Side chain swaps in a minibinder against a nematode MANF homolog

The target is the mesencephalic astrocyte-derived neurotrophic factor (MANF) homolog from Rhabditida.

Target sequence: MLAGFAALLLIAGSALAQQKPCEVCVKVLTDAMAKVPEAEKSKPDSITKVIREHCKDTRNKDHKFCFYIGALPESATSIMVDVSKPLSWSMPPEKVCEKLKAKDAQICELKYDKPLDWKNIDLKKMRVKELKNILNEWGEVCKGCTEKSEFVKKIEELKPKYVKEEL

Starting 76-residue binder: MDEEDRKFVEEKLIELREMARRVKKNRYRNQRERHPGMSKEETERQVDKEIESLIKFELRWIKKELEEFRRRKRLQ

Structure prediction before any mutation:
């Protein structure tokens, strides 16, 4: 009995360790639906309005997703009905995104950049280019750095300023 | 524009070309399924307008990414 449960948990754990399908689509729709008043969640037009308002202030991959579904003014095509209508039926964002994938695969190809696992990272094993990208994301410069070890040292010095333990 | 900038742009343009080809194929198929009475010529015309809009959007994004890439190089 215990061995069977442990095997099932290991299989489930492995599946959850992979990058989630349609992660940008799922996140944007989840965030937008959280802004829809409960009384309006069955109304496709209300959901469309909230998604369009949410999309105005999105950046990066979220903004590309908004363009792809037609939620931005400059979008040439709108599939908003294919988004808002299933959401109004209480279909979870994960399922809505799977249906959208069948119509337009680039929607689910959007992925966030992988966040660094600061607890388990070994900076010494990273390439110099990757170390430079960390500093650039922080807006920092490693003046006079030529060797990998110098970049690693600079990042370690700055880590407390930019990397915070979250609860 | 130096060699690193050129490689950066070339990789992004290759990715965009492949994306545009896939999206065009999917959009044409979807449009034919939804509007079977529309002529093939009109379907292609509408899909081409959609693809032009997509390419325009992605080129603005690539330009922004190149500027950021070059800025990061200067700060090193």

Nothing here has been assayed, so every structure and every effect on binding is a model's prediction.

The first mutant has two swaps in the binder's second helix, E to N at position 50 and F to D at position 57. E50 hydrogen bonds to target T77, and F57 lies against target K64 and F67. Compared with the starting design, our reference for now, this is a weaker predicted binder. The model cannot place it reliably. Putting a carboxylate where a ring covered a nonpolar surface seems costly, though either swap could be responsible.

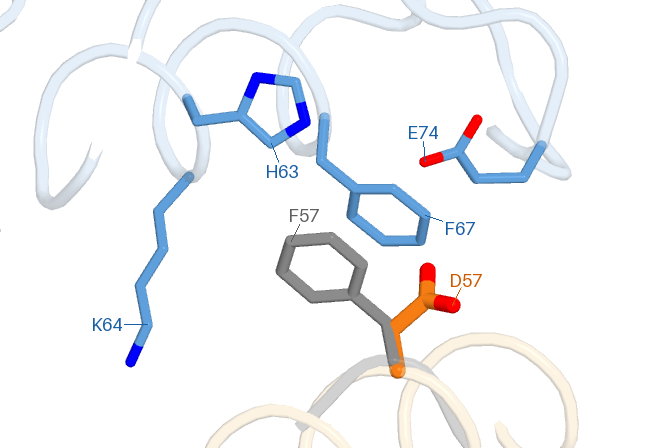
F to D at position 57 near target H63, K64 and F67, with the old side chain gray, the new one orange and target residues blue. Only one of the repeated predictions is pictured each time, with dashes for its possible hydrogen bonds; the text follows the consensus of the predictions, so the two can differ.

Next come V to L at position 23, R to S at 27, R to Q at 29 and F to H at 57. On the target, V23 contacts Q106, R27 pairs with D104, R29 grazes A102 and F57 covers K64 and F67. Judged against the reference, the predicted effect is a reduction in binding. No dependable complex emerges. Removing a salt bridge and making the ring more polar are both plausible causes.

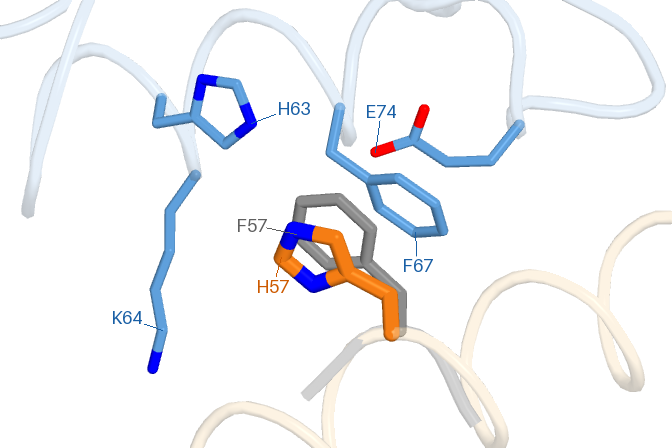
F to H at position 57, with target H63, K64, F67 and E74.

Now take R to K at position 22, where the arginine forms a salt bridge with target E109. According to the prediction, this mutant binds worse than the reference. Its placement is uncertain even though the charge is conserved, so arginine's reach and broad hydrogen bonding head probably matter.

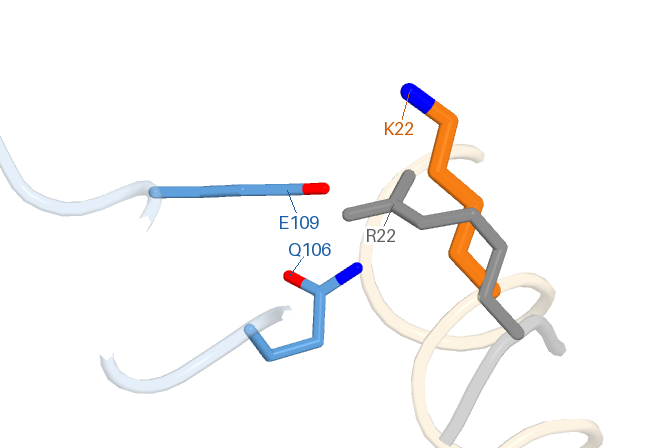
R to K at position 22, with target Q106 and E109.

W to M at position 61 replaces a large ring resting on target N60 and K64. I'd call this a big predicted winner, and it becomes the reference. M61 keeps both neighbors and adds target H63, while binder E65 gains a salt bridge to target K64. The binder's N30, R34 and E50 lose polar contacts, apparently an affordable price. My reading is that a flexible nonpolar chain fits this spot better than a rigid indole.

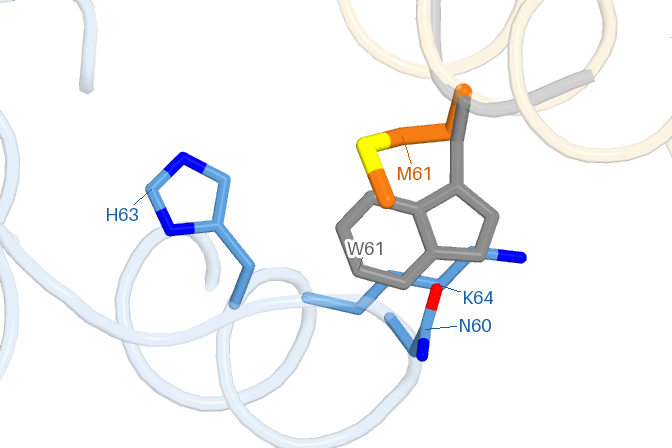
W to M at position 61, with target N60, H63 and K64.

Another mutant combines K to E at position 25, F to R at 57, E to Q at 58 and M to R at 61. K25 has no stable partner, but the other three all contact target K64. F57 also touches target H63, F67 and L72, and E58 hydrogen bonds to target Y68. Following these swaps, the binder is expected to hold much less tightly. The model finds no convincing arrangement. Adding two positive charges and removing a negative one beside a target lysine is a likely problem.

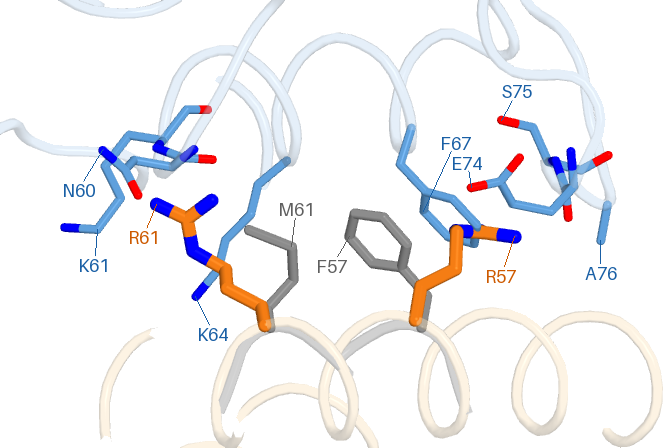
F to R at position 57 and M to R at 61, with target N60, K61, K64 and F67.

M to Y at position 61 alters only the residue sitting against target N60, H63 and K64. As a variant of the reference, it is a far weaker predicted binder. It has no trustworthy docked position. Both tyrosine and tryptophan trail methionine here, which suggests that stiff aromatic rings fit poorly.

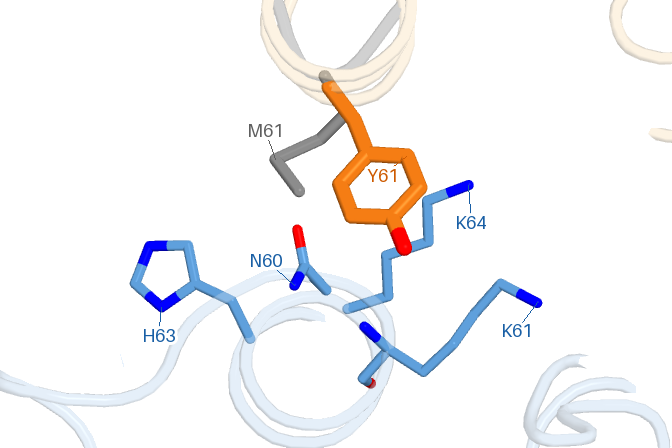
M to Y at position 61, with target N60, H63 and K64.

In the first helix, we have M to L at position 19 with R to D at 34. M19 only brushes target Y68 and Q106, and R34 sits near the similarly charged target K103. The predicted effect on binding is an improvement, so both swaps carry forward. L19 remains peripheral, D34 forms a salt bridge with K103, and binder N30 and E50 recover their hydrogen bonds to target K103 and T77. Turning repulsion into attraction is the natural explanation, although neither swap is tested alone.

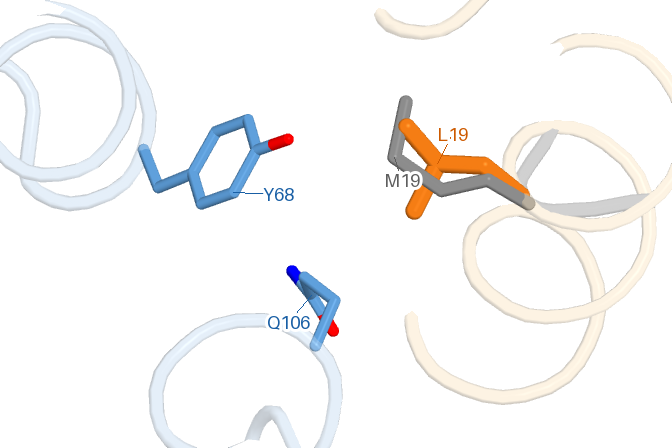
M to L at position 19, with target Y68 and Q106.

H to Y at position 35 changes a loop residue with no lasting target contact. The prediction has this mutant binding much worse than the reference. Y35 makes no lasting contact either, and a distant salt bridge between binder R72 and target E137 disappears. The local contacts don't explain the drop.

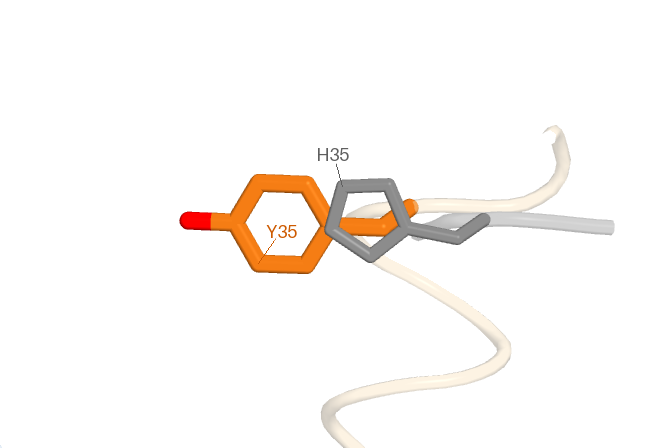
H to Y at position 35, with no target residue close enough to draw.

With E to F at position 50, the residue being replaced leans on target T77 and hydrogen bonds to it. I'd call this a heavy loser for predicted binding. F50 contacts target F67 and T77, and binder R27 picks up hydrogen bonds, but the ring cannot supply the glutamate's bond. Binder S53 also loses its bond to the backbone of target E74. This site seems to prefer a polar partner over extra nonpolar contact.

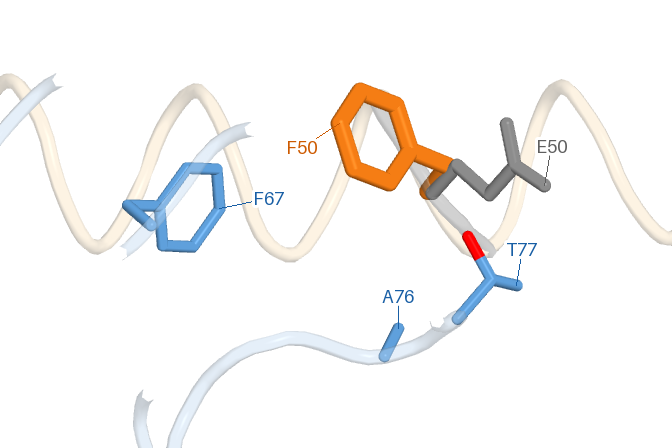
E to F at position 50, with target F67, A76 and T77.

Next are L to F at position 19 and E to D at 58. L19 is at the fringe of target Y68 and Q106, while E58 forms a salt bridge with target K64 and a hydrogen bond with Y68. With these swaps, expect much looser binding than the reference. The modelled complex is unreliable. Aspartate may be too short to reach both partners, or the new ring may crowd the interface.

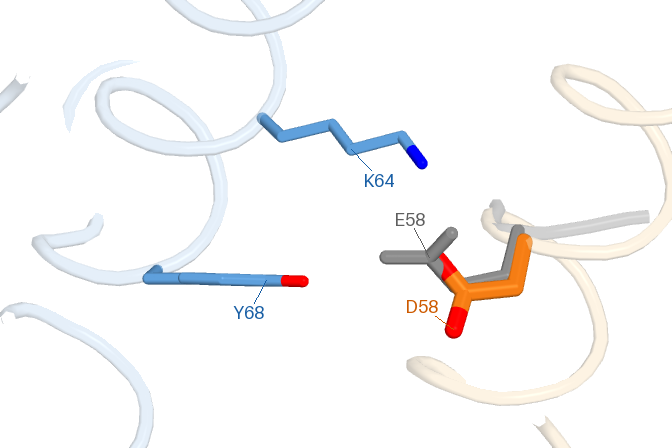
E to D at position 58, with target K64 and Y68.

Then come R to E at position 27, N to D at 30, L to G at 54 and F to L at 57. On the target, R27 pairs with D104, N30 bonds to the K103 backbone, L54 rests on F67 and Y68, and F57 covers the patch around F67. This mutant is a much weaker binder in the model, which cannot settle on a placement. Two new acids near D104, less nonpolar bulk and a glycine within a helix could all contribute.

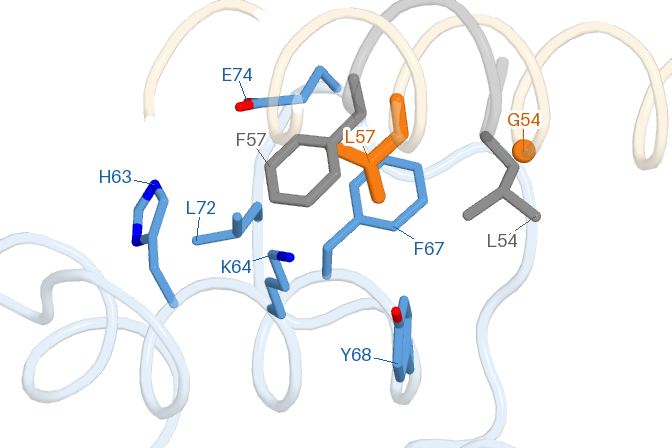
F to L at position 57 and L to G at 54, with target K64, F67, Y68 and L72.

N to Q at position 26 is paired with F to H at 57. N26 lightly touches target K103, A105 and Q106, while F57 contacts target H63, K64, F67 and L72. The computed effect is a large reduction in binding. How this mutant would dock is unclear. Histidine is probably too polar for that patch, though Q26 may share the blame.

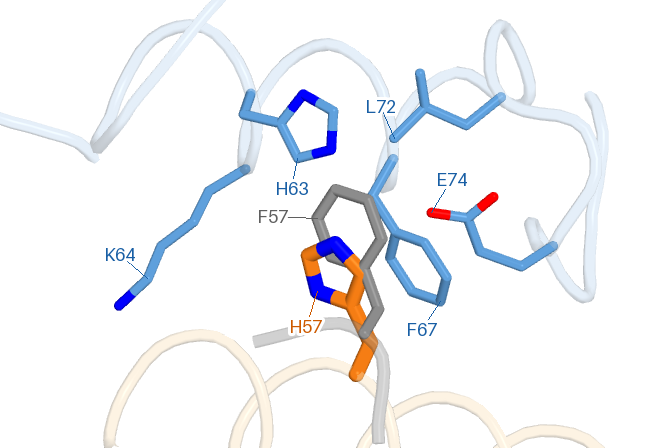
F to H at position 57, with target H63, K64, F67 and L72.

Now consider Q to Y at position 31, E to K at 52, S to A at 53 and K to L at the binder's own position 64. Only S53 has a steady target contact, a hydrogen bond to the E74 backbone. According to the prediction, this mutant binds better, and it takes over as the reference. A53 just skims target F67, E74 and A76, and the other three stay unengaged. The contacts offer no explanation, though alanine and leucine may help stabilize the helix.

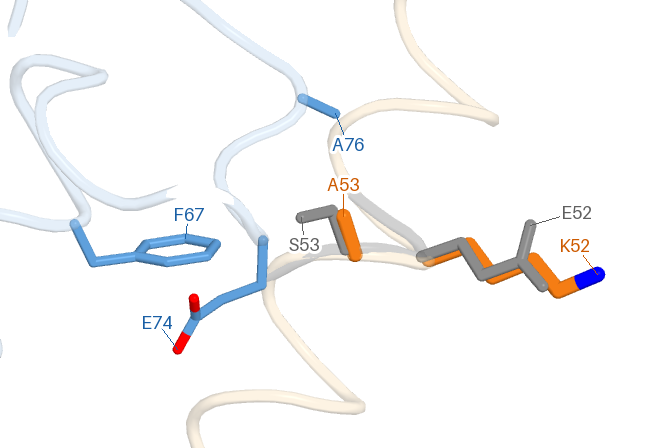
S to A at position 53 and E to K at 52, with target F67, E74 and A76.

N to R at position 30 replaces a residue that now hydrogen bonds to both target D104 and the backbone of target K103. I'd call it a predicted loser. R30 still touches K103, but it makes neither bond and brings positive charges together. Binder R29 and D34 also lose their links to K103, so the longer, charged chain seems to disturb a small network.

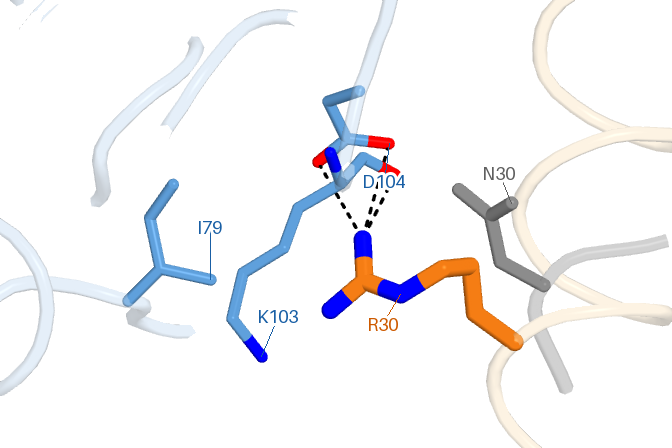
N to R at position 30, with target I79, K103 and D104.

N to Q at position 30 lengthens that same partner of target K103 and D104 by one carbon. After this swap, binding is expected to be far less tight. Q30 keeps the backbone bond but loses the one to D104. The binder shifts, and its R27, R29 and D34 lose their links to those two residues. Length apparently matters even with the amide preserved.

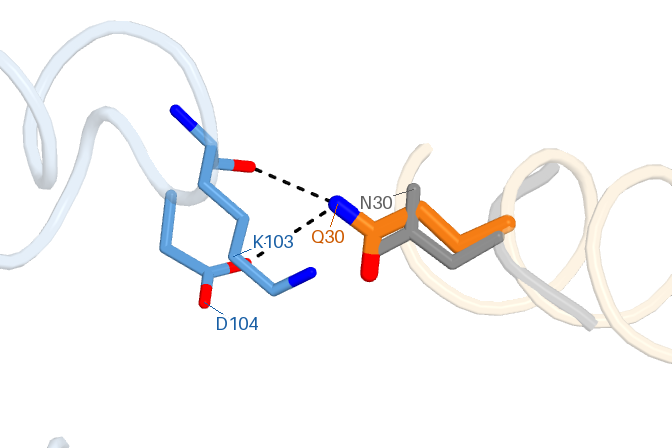
N to Q at position 30, with target K103 and D104.

K to S at position 12 comes with N to D at 30. K12 has no regular target contact, whereas N30 bonds to target K103 and D104. Against the reference, this is a much weaker predicted binder. S12 stays out of contact, and D30 touches K103 but loses both hydrogen bonds and puts negative charge beside D104. Aspartate has the length without the donor group, a likely cause, though S12 isn't ruled out.

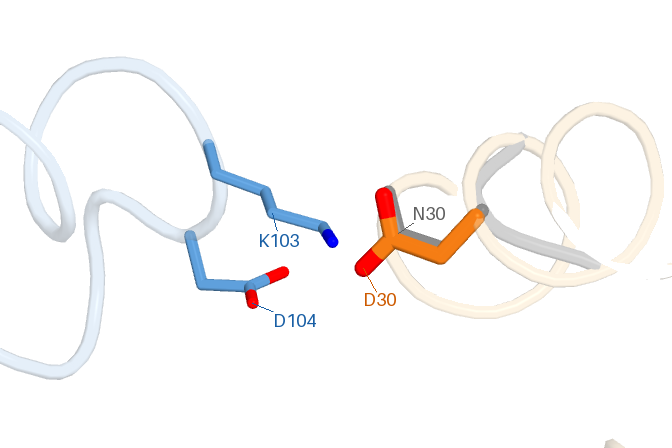
N to D at position 30, with target K103 and D104.

The best design overall has W to M at position 61, M to L at 19, R to D at 34, Q to Y at 31, E to K at 52, S to A at 53 and K to L at 64. It is predicted to bind far better than the start, with a confidently modelled interface.

Final sequence: MDEEDRKFVEEKLIELRELARRVKKNRYRNYREDHPGMSKEETERQVDKEIKALIKFELRMIKLELEEFRRRKRLQ

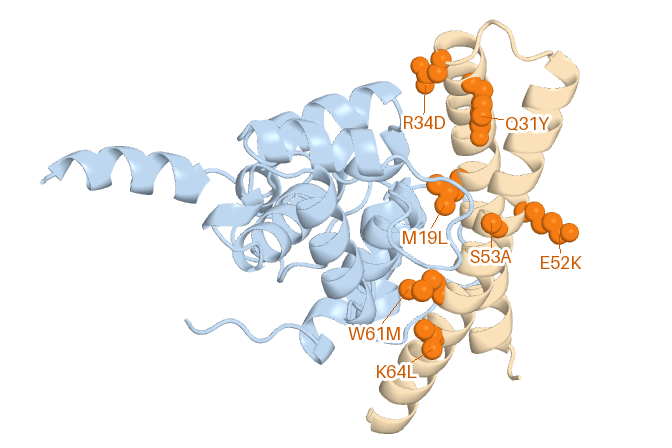
The final complex, with the target pale blue, the binder pale orange and side chains that differ from the start as orange spheres.

So what does this target want? On the binder's second helix, the predictions favor nonpolar L54 and F57 over target F67 and its neighbors, and a flexible methionine at 61. Every mutant replacing F57 does worse, though always alongside other swaps. Glutamates at binder 58 and 65 complement target K64, and one at 50 hydrogen bonds to target T77.

On the first helix, they favor arginines at 22 and 27 for target E109 and D104, a short neutral amide at 30 bridging target K103 and D104, and probably an acid at 34 for K103. The modelled interface also reaches target K132, N136, G139 and V141 through binder E11, F8, F69 and E4, positions that remain untested.

The predictions argue against aromatic rings at binder positions 35, 50 and 61, like charges near target K64, K103 or D104, and seemingly harmless length changes at binder 22 and 30.